The site on the HicB-like antitoxin poses a mixed chemical problem. A helical face crowded with opposite charges (E36, R40, K42, E43, E46, E50) lies beside a strand bearing V28, T29 and Y30, so a binder has to accommodate charged groups, nonpolar surface and exposed backbone together. All structures and outcomes here are computed predictions, with no experimental check.

Target sequence: MAKYTIILEPNDPQEGYTIRVPALPGCVTYGRTKKEALARAKEAIEGFIEGLEKAGEPVPEEITPVEMDTVTV

Starting antibody Fv: VH: EVQLLESGGGVVQPGGSLRLSCAASGFTSHLRISNWVRQAPGRGLEWVSAIYKYSGSIYYADSVKGRFTISRDNSKNTLYLQMNSLRAEDTAVYYCAKNVRTIFRGLIPFIMDYWGQGTLVTVSS VL: DIVMTQSPLSLPVTPGEPASISCRSSQSLLIINGINLLDWYLQKPGQSPQLLIYLASNRASGVPDRFSGSGSGTDFTLKISRVEAEDVGVYYCMQSIEARTTFGQGTRLEIK

Folding the sequences together gives this model.
């Protein structure tokens, strides 16, 4: 069972979260609550993978864990 | 041929129950989000309920919450709506509507690109 | 719930003339990546609804290019450049920014 890291970006000034999937560029979704956003992310990732498979494209995988860090400027 | 076929409509007294079915056939792609949408005679469309394929999340309109239960049988490619404690205002044609389109930018699971013909539910004393 | 308000509710049109339908949402449908979670459906007389425009401006498969969608945030417009007799029916906008999806009241397009 594949896992994909997601990024939840608050949708200021509107409520909710926009979701990006680093390993699947262009796979984006949104939920008004975090719970909805996570549910929709699962639907979006599965649909994106299906689209890649139908187009004969390779499905990217997260072999190495994605890391988060900060840099002071 | 892609087809969604609703069944189970009929005439029922207030407080009664009905179970609607939506059989899906001819699809070469996975059905993702399944919806029930209703339309009272001479009125507009009202979204009723949805079930997400992969997360299993379920959502209801306030007007039906606690009285209606959406479910599915993936082995039969069938969507259900159990309607209890029916009221006169539940009288409507009930459509199943589903998403099957390839994702546009990952957001498409929420559009309803396939609709059935509808099944009529009449709640009258 | 997000309220979707359409105007006009009734739109009589002469064949060959343009038509414009407005849809306003009670909350913004725009998300960070520039996408608006607004779709348009058409229900022709005696038929089930069909998808017309998705994500504000993208025509569904088989939809003639005389149909176009525009707008962002809270205000959206569906335009028909030259109305044909087959365009008769009720047009609905729908928001999907919330899982509890809502439709506008519908705009009935008729030939006068």
């Amino acid at each position: 069972m594949a896992k994909y890291t997601i990024i939840l970006e608050p949708n200021d000034p509107q409520e909710g979260y926009t979701i990006r999937v680093p390993a699947l560029p262009g796979c984006v979704t949104y939920g008004r609550t975090k719970k909805e956003a996570l549910a929709r992310a699962k639907e979006a990732i599965e649909g994106f993978i299906e689209g890649l498979e139908k187009a004969g494209e390779p499905v990217p995988e997260e072999i190495t864990p994605v890391e988060m860090d900060t840099v002071t400027v | 041929e892609v087809q969604l076929l609703e069944s189970g409509g009929g005439v029922v007294q207030p407080g009664g129950s009905l179970r609607l079915s939506c059989a899906a056939s001819g699809f070469t792609s996975h059905l993702r989000i399944s919806n029930w949408v209703r339309q009272a005679p001479g009125r507009g469309l009202e979204w009723v309920s949805a079930i997400y394929k992969y997360s299993g999340s379920i959502y209801y309109a306030d007007s039906v919450k606690g009285r209606f239960t959406i479910s599915r049988d993936n082995s039969k490619n069938t969507l259900y709506l159990q309607m209890n404690s029916l009221r006169a205002e539940d009288t409507a044609v009930y459509y199943c509507a589903k998403n099957v389109r390839t994702i546009f930018r990952g957001l498409i699971p929420f559009i309803m690109d396939y609709w059935g013909q509808g099944t009529l539910v009449t709640v009258s004393s | 719930d997000i309220v979707m308000t359409q105007s006009p509710l009734s739109l009589p049109v002469t064949p060959g003339e343009p038509a414009s339908i407005s849809c306003r949402s009670s909350q913004s449908l725009l998300i960070i990546n520039g996408i608006n979670l607004l779709d348009w459906y058409l229900q022709k007389p005696g038929q089930s609804p069909q998808l017309l425009i998705y994500l504000a401006s993208n025509r569904a498969s088989g939809v003639p290019d005389r149909f176009s969608g525009s707008g962002s945030g809270t205000d959206f417009t569906l335009k028909i450049s030259r109305v044909e007799a087959e365009d008769v029916g009720v047009y609905y906008c729908m928001q999907s920014i919330e899982a509890r999806t809502t439709f506008g009241q519908g705009t009935r397009l008729e030939i006068k």

Numbering runs sequentially along each chain rather than following an antibody scheme. Binder residues are marked heavy-chain or light-chain, and unmarked residues belong to the target. Each mutant is built on and compared with the incumbent, the best design so far, and its edits are kept only if it takes over.

The first mutant is heavy-chain Y59→I + P109→N. The CDR-H2 tyrosine rests against E36, while the CDR-H3 proline has no steady contact. It ranks lower, and its placement is too uncertain to read contacts from. Either the lost ring or a looser loop could be responsible.

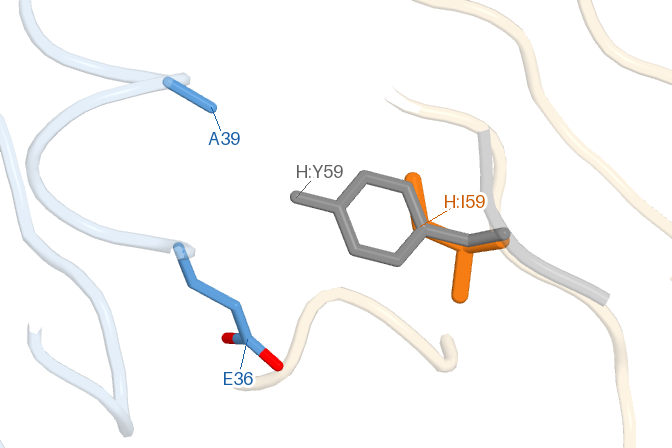
Heavy-chain Y59→I near E36 and A39, with the old side chain gray, the new one orange and target residues blue. In every panel, a dashed line is a polar contact in that particular model; only those that persist from model to model count as bonds in the text.

Heavy-chain Y52→F + S55→A removes two hydroxyls from CDR-H2. The tyrosine lies against A39, R40 and E43 and hydrogen-bonds to R40; the serine touches A39 and K42, and its backbone bonds to E43. Computed binding goes down sharply. No reliable pose emerges, and the two edits cannot be separated here.

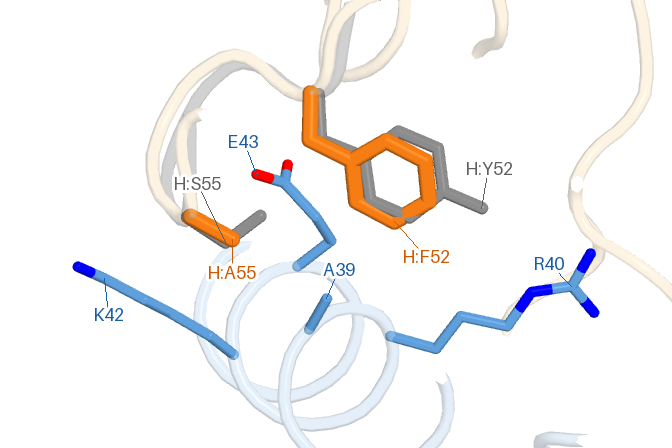
Heavy-chain Y52→F + S55→A with A39, R40, K42 and E43.

Heavy-chain L107→R + light-chain L37→T replaces two leucines facing the strand, the first on V28 and T29, the second on Y30. The pair is predicted to be very damaging. The binder's position becomes uncertain, plausibly because polar side chains cover this nonpolar patch poorly.

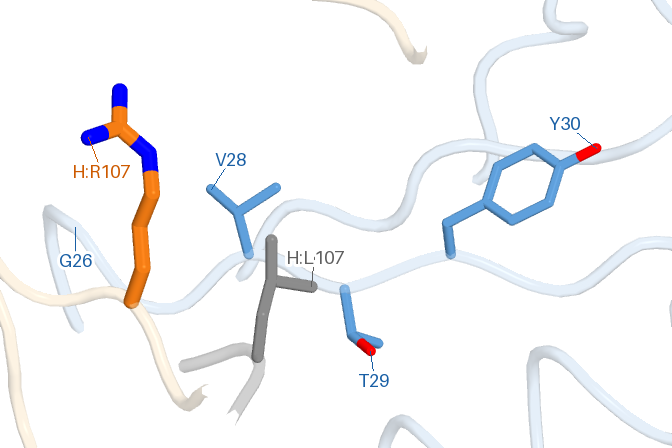
Heavy-chain L107→R, overlaid on the earlier pose, with G26, V28, T29 and Y30.

In heavy-chain Y54→V + light-chain I32→P, the tyrosine starts against K42, E43 and E46, and the CDR-L1 isoleucine against E9, N11 and T18. This mutant is expected to be a stronger binder and becomes the incumbent. Valine reaches the same helix residues, proline keeps only N11, and heavy-chain R32 and K53 gain salt bridges to E46. A smaller side chain may let those charges approach, though proline could also help by stiffening its loop.

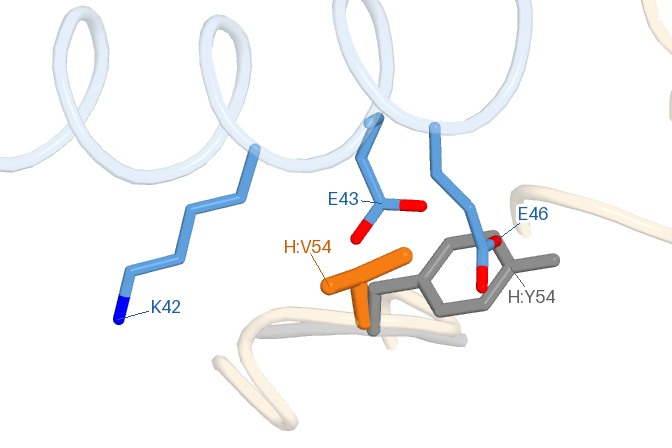
Heavy-chain Y54→V with K42, E43 and E46.

Heavy-chain V54→K + I108→V alters that new valine and shortens a CDR-H3 isoleucine touching A44 and G47. Computed binding goes down. Lysine forms a salt bridge with E46 but no longer lies snugly against it or E43, and the shorter CDR-H3 residue loses G47. The ion pair apparently does not repay the lost packing.

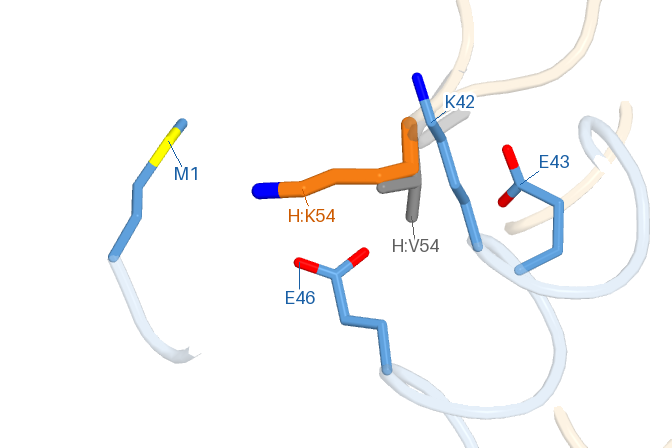
Heavy-chain V54→K with M1, K42, E43 and E46.

Next comes heavy-chain G106→E + F110→L, where the glycine shares a backbone hydrogen bond with V28 and the phenylalanine leans on R40. The ranking is essentially unchanged, so the incumbent stays. Glutamate only grazes G26 and V28, while leucine preserves the R40 contact, which may be enough in this setting.

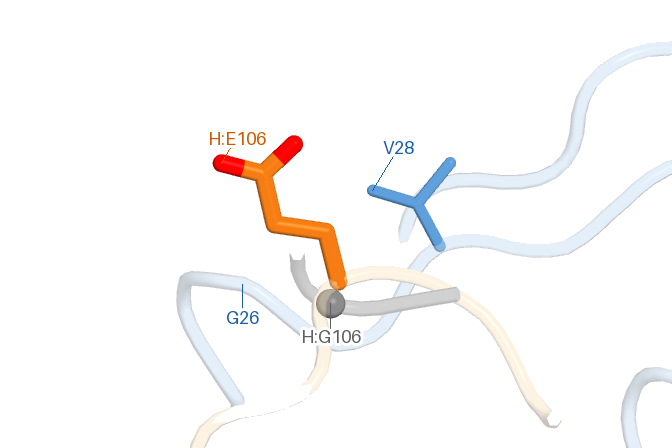
Heavy-chain G106→E with G26 and V28.

Heavy-chain Y52→F + P109→L revisits the tyrosine bonded to R40 and the proline with no steady contact. It ranks higher, and both edits are kept. Phenylalanine holds A39, R40 and E43 without the hydrogen bond. Leucine stays off the target, but neighbouring heavy-chain I108 gains C27 and takes over the V28 backbone bond from heavy-chain G106, suggesting that CDR-H3 resettles. The tyrosine hydroxyl looks dispensable, which casts suspicion on heavy-chain S55→A in the earlier pairing.

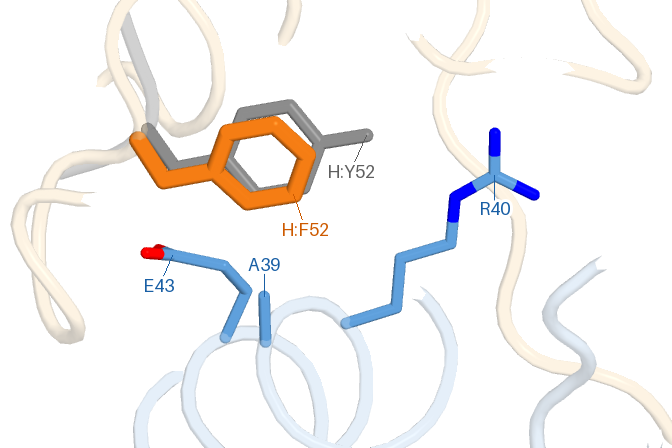
Heavy-chain Y52→F with A39, R40 and E43.

Heavy-chain S57→G + F110→L changes a serine that brushes A39 and the phenylalanine now spanning R40, E43 and A44. A much weaker binder is expected, and no dependable pose is found. Since this leucine was tolerated before, either glycine loosens CDR-H2 or the ring matters more in the resettled loop.

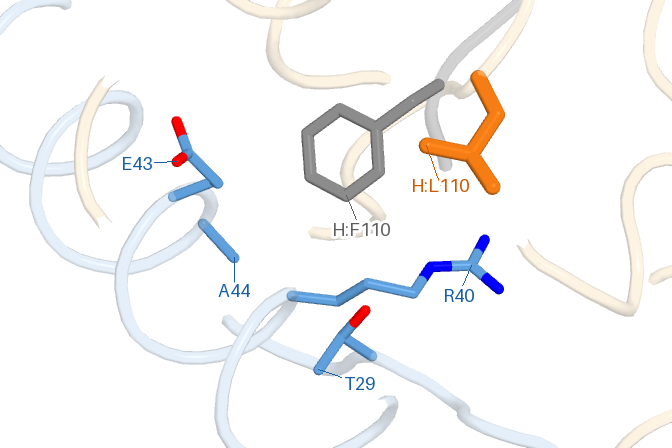
Heavy-chain F110→L with T29, R40, E43 and A44.

Light-chain L37→I + E98→Y edits the leucine on Y30 and a CDR-L3 glutamate lying along R32. The mutant ranks far lower. Isoleucine keeps Y30, and tyrosine reaches G31, R32 and the E15 backbone, but heavy-chain I108 loses C27 and its V28 bond. Added light-chain contacts may come at the cost of seating CDR-H3.

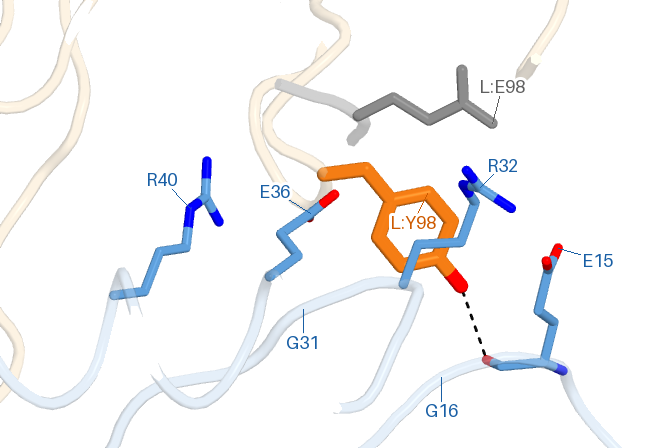
Light-chain E98→Y with E15, G16, G31, R32, E36 and R40.

With heavy-chain F110→Q + light-chain L30→R, polar residues replace the ring over R40, E43 and A44 and a leucine touching Q14. Computed binding falls steeply, leaving no trustworthy pose. An amide is probably a poor substitute for that nonpolar cover, although the arginine may contribute.

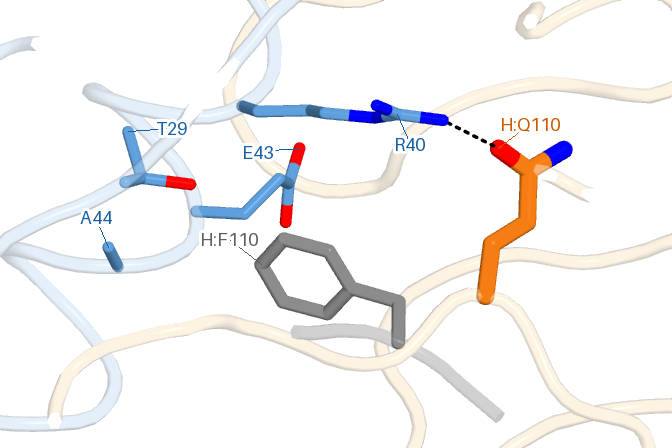
Heavy-chain F110→Q with T29, R40, E43 and A44.

Heavy-chain R101→S + I103→R moves a positive charge along CDR-H3. The original arginine touches G47, and the isoleucine has no lasting partner. The pair is predicted to be advantageous and is carried forward. Serine just skims G47, while the new arginine hydrogen-bonds to the G26 backbone. A long donor plausibly suits that carbonyl, though relief of crowding near G47 could matter too.

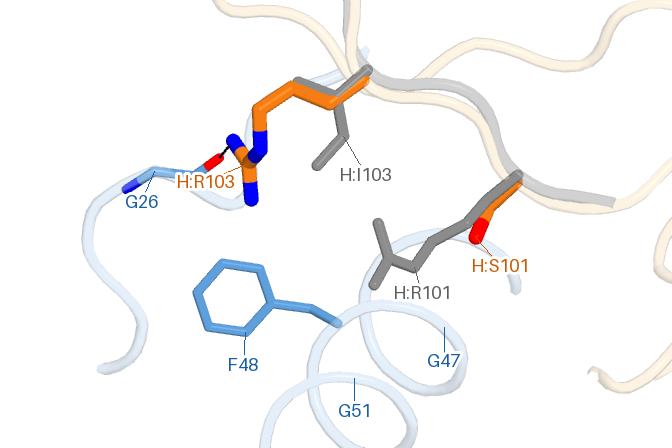
Heavy-chain R101→S + I103→R with G26, G47, F48 and G51.

Heavy-chain L107→Y + light-chain I31→S enlarges a leucine now only lightly touching V28, T29 and Y30, and shrinks an isoleucine on Y30. It is expected to be a weaker binder. Tyrosine settles against all three strand residues and bonds to T18, and serine still meets Y30. The contacts give no clear explanation, though serine offers less nonpolar surface.

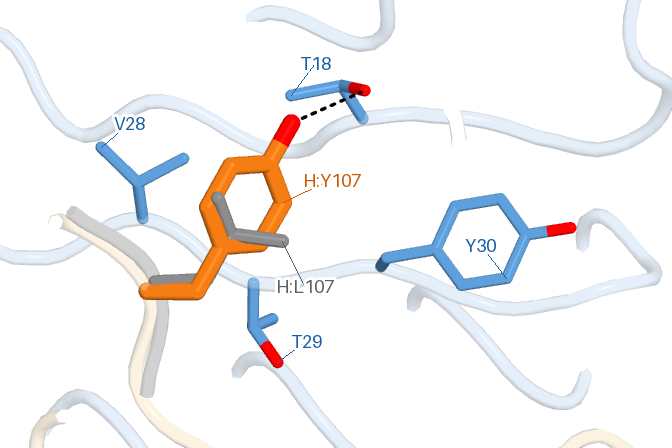
Heavy-chain L107→Y with T18, V28, T29 and Y30.

In heavy-chain T28→D + light-chain E98→R, the CDR-H1 threonine has a backbone bond to K54 and the glutamate lies along R32. Computed binding holds about level, and neither edit is kept. Arginine retains R32 and forms a salt bridge with E36, but aspartate disengages and other CDR-H1 links to E46 and E50 disappear. Gains and losses may cancel.

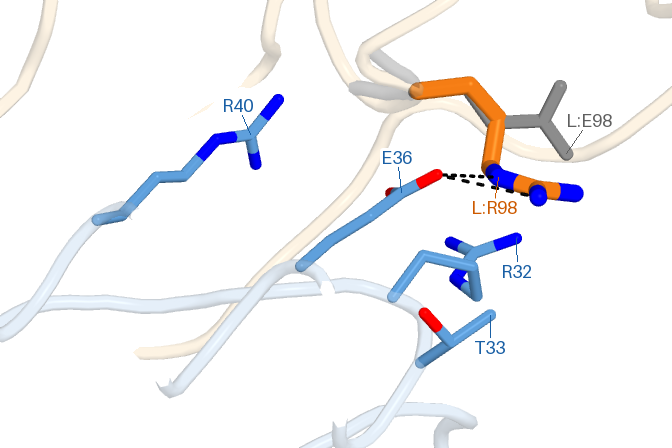
Light-chain E98→R with R32, T33, E36 and R40.

Heavy-chain F52→S + light-chain S28→R swaps the ring on A39, R40 and E43 and a serine at the fringe of R32. The prediction is severe damage. The new serine bonds to E43 but gives up the ring's packing, arginine remains marginal, and the salt bridge from heavy-chain K53 to E46 breaks. Together with the earlier phenylalanine result, this suggests that ring bulk matters more here than a hydroxyl.

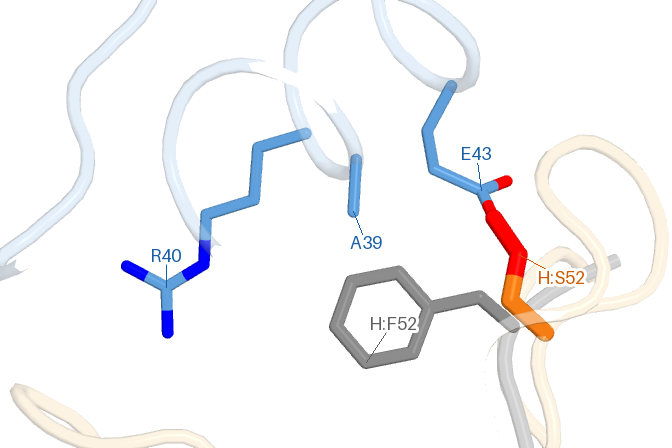
Heavy-chain F52→S with A39, R40 and E43.

Heavy-chain Y59→E + I108→Y changes a tyrosine loosely beside K35 and E36, and the isoleucine that meets C27, A44 and F48 while its backbone bonds to V28 and T29. This mutant ranks much lower. The new tyrosine keeps all those contacts, and glutamate pairs with K35 but sits close to E36. Charge repulsion is a likely cost, and the larger ring may also be cramped.

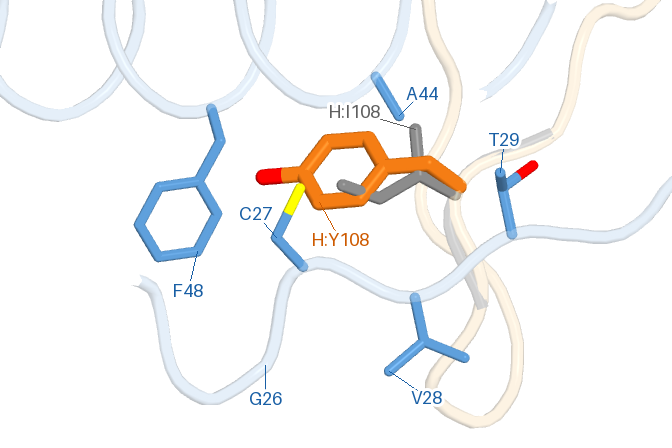
Heavy-chain I108→Y with G26, C27, V28, T29, A44 and F48.

Heavy-chain D113→A + light-chain L37→M combines a CDR-H3 aspartate that has no steady contact with the leucine on Y30. Computed binding goes up, making this the incumbent. Alanine stays clear of the target and methionine keeps Y30; heavy-chain S55 regains K42, while CDR-H1 loses bonds to E50 and K54. These contacts do not explain the gain, which might reflect methionine's flexible fit or the removed charge.

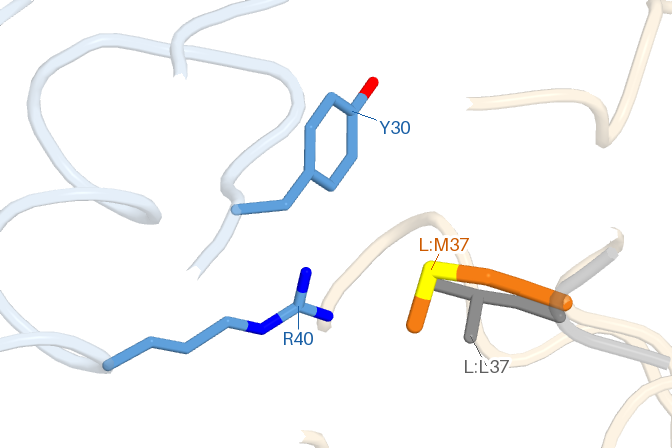
Light-chain L37→M with Y30 and R40.

Heavy-chain R32→Y + L107→M replaces an arginine that touches E43 and forms a salt bridge with E50, along with the leucine on V28. The pair is predicted to be tolerated, with no clear gain, and is not kept. Tyrosine covers E43, E46 and G47 and hydrogen-bonds to E50, while methionine adds T29. Broader packing may offset the lost ion pair.

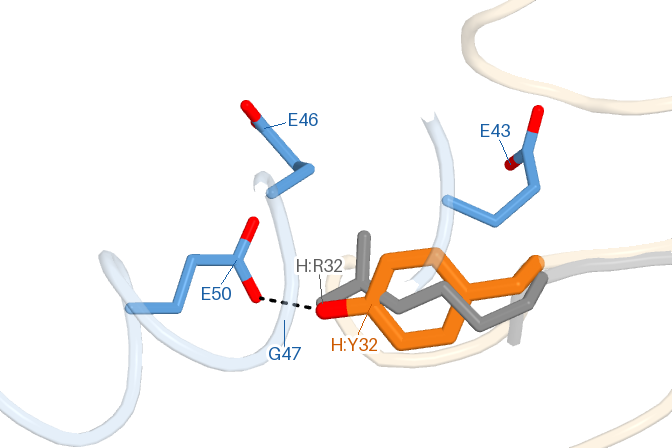
Heavy-chain R32→Y with E43, E46, G47 and E50.

Light-chain L30→Q + I97→D edits a leucine grazing Q14 and a CDR-L3 isoleucine against Y30. It ranks lower. Aspartate bonds to Y30 and pairs with R32, and the glutamine's backbone also bonds to R32. However, light-chain M37 leaves Y30, and light-chain Q27 and E98 lose R32. The new polar links seem to displace useful contacts.

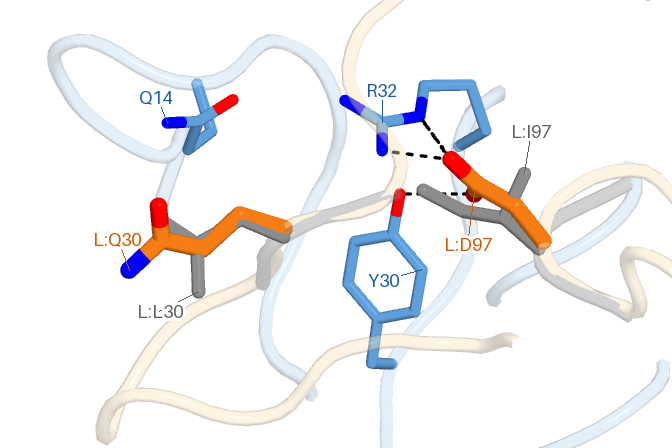
Light-chain L30→Q + I97→D with Q14, Y30 and R32.

The best design overall carries heavy-chain Y52→F + Y54→V + R101→S + I103→R + P109→L + D113→A and light-chain I32→P + L37→M. It ranks far higher than the start, and its interface is predicted with confidence.

Final design: VH: EVQLLESGGGVVQPGGSLRLSCAASGFTSHLRISNWVRQAPGRGLEWVSAIFKVSGSIYYADSVKGRFTISRDNSKNTLYLQMNSLRAEDTAVYYCAKNVSTRFRGLILFIMAYWGQGTLVTVSS VL: DIVMTQSPLSLPVTPGEPASISCRSSQSLLIPNGINMLDWYLQKPGQSPQLLIYLASNRASGVPDRFSGSGSGTDFTLKISRVEAEDVGVYYCMQSIEARTTFGQGTRLEIK

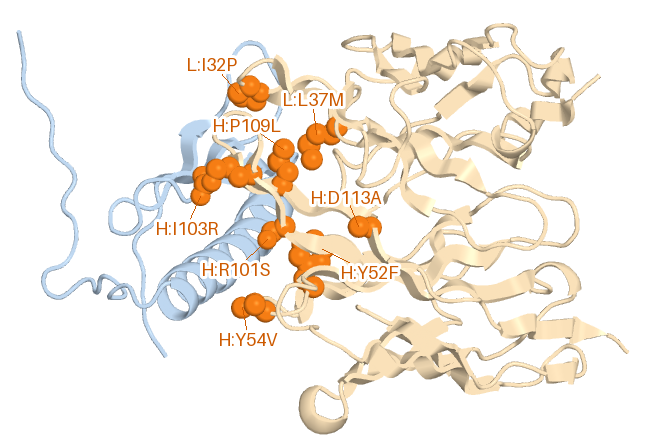
The whole final complex, with the target pale blue, the binder pale orange and side chains that differ from the start as orange spheres.

The predictions favor nonpolar cover of the charged helix, supported by backbone hydrogen bonds, although paired edits leave individual credit uncertain. That means an aromatic ring at heavy-chain 52, a compact valine at heavy-chain 54 and a hydrophobe, most safely phenylalanine, at heavy-chain 110. The backbone of heavy-chain 53 to 55 bonds to E43, while that of CDR-L3 holds R40 and E36. Along the strand, they favor isoleucine at heavy-chain 108 with its backbone paired to V28 and T29, leucine or methionine at heavy-chain 107, and arginine at heavy-chain 103 reaching G26. Y30 is best surrounded by nonpolar residues at light-chain 31, 32, 37 and 97.

The predictions disfavor polar replacements at these packing positions, an acid beside E36, and probably the loss of the serines at heavy-chain 55 and 57. Despite the site's many charges, a new salt bridge is not expected to pay when it costs existing packing.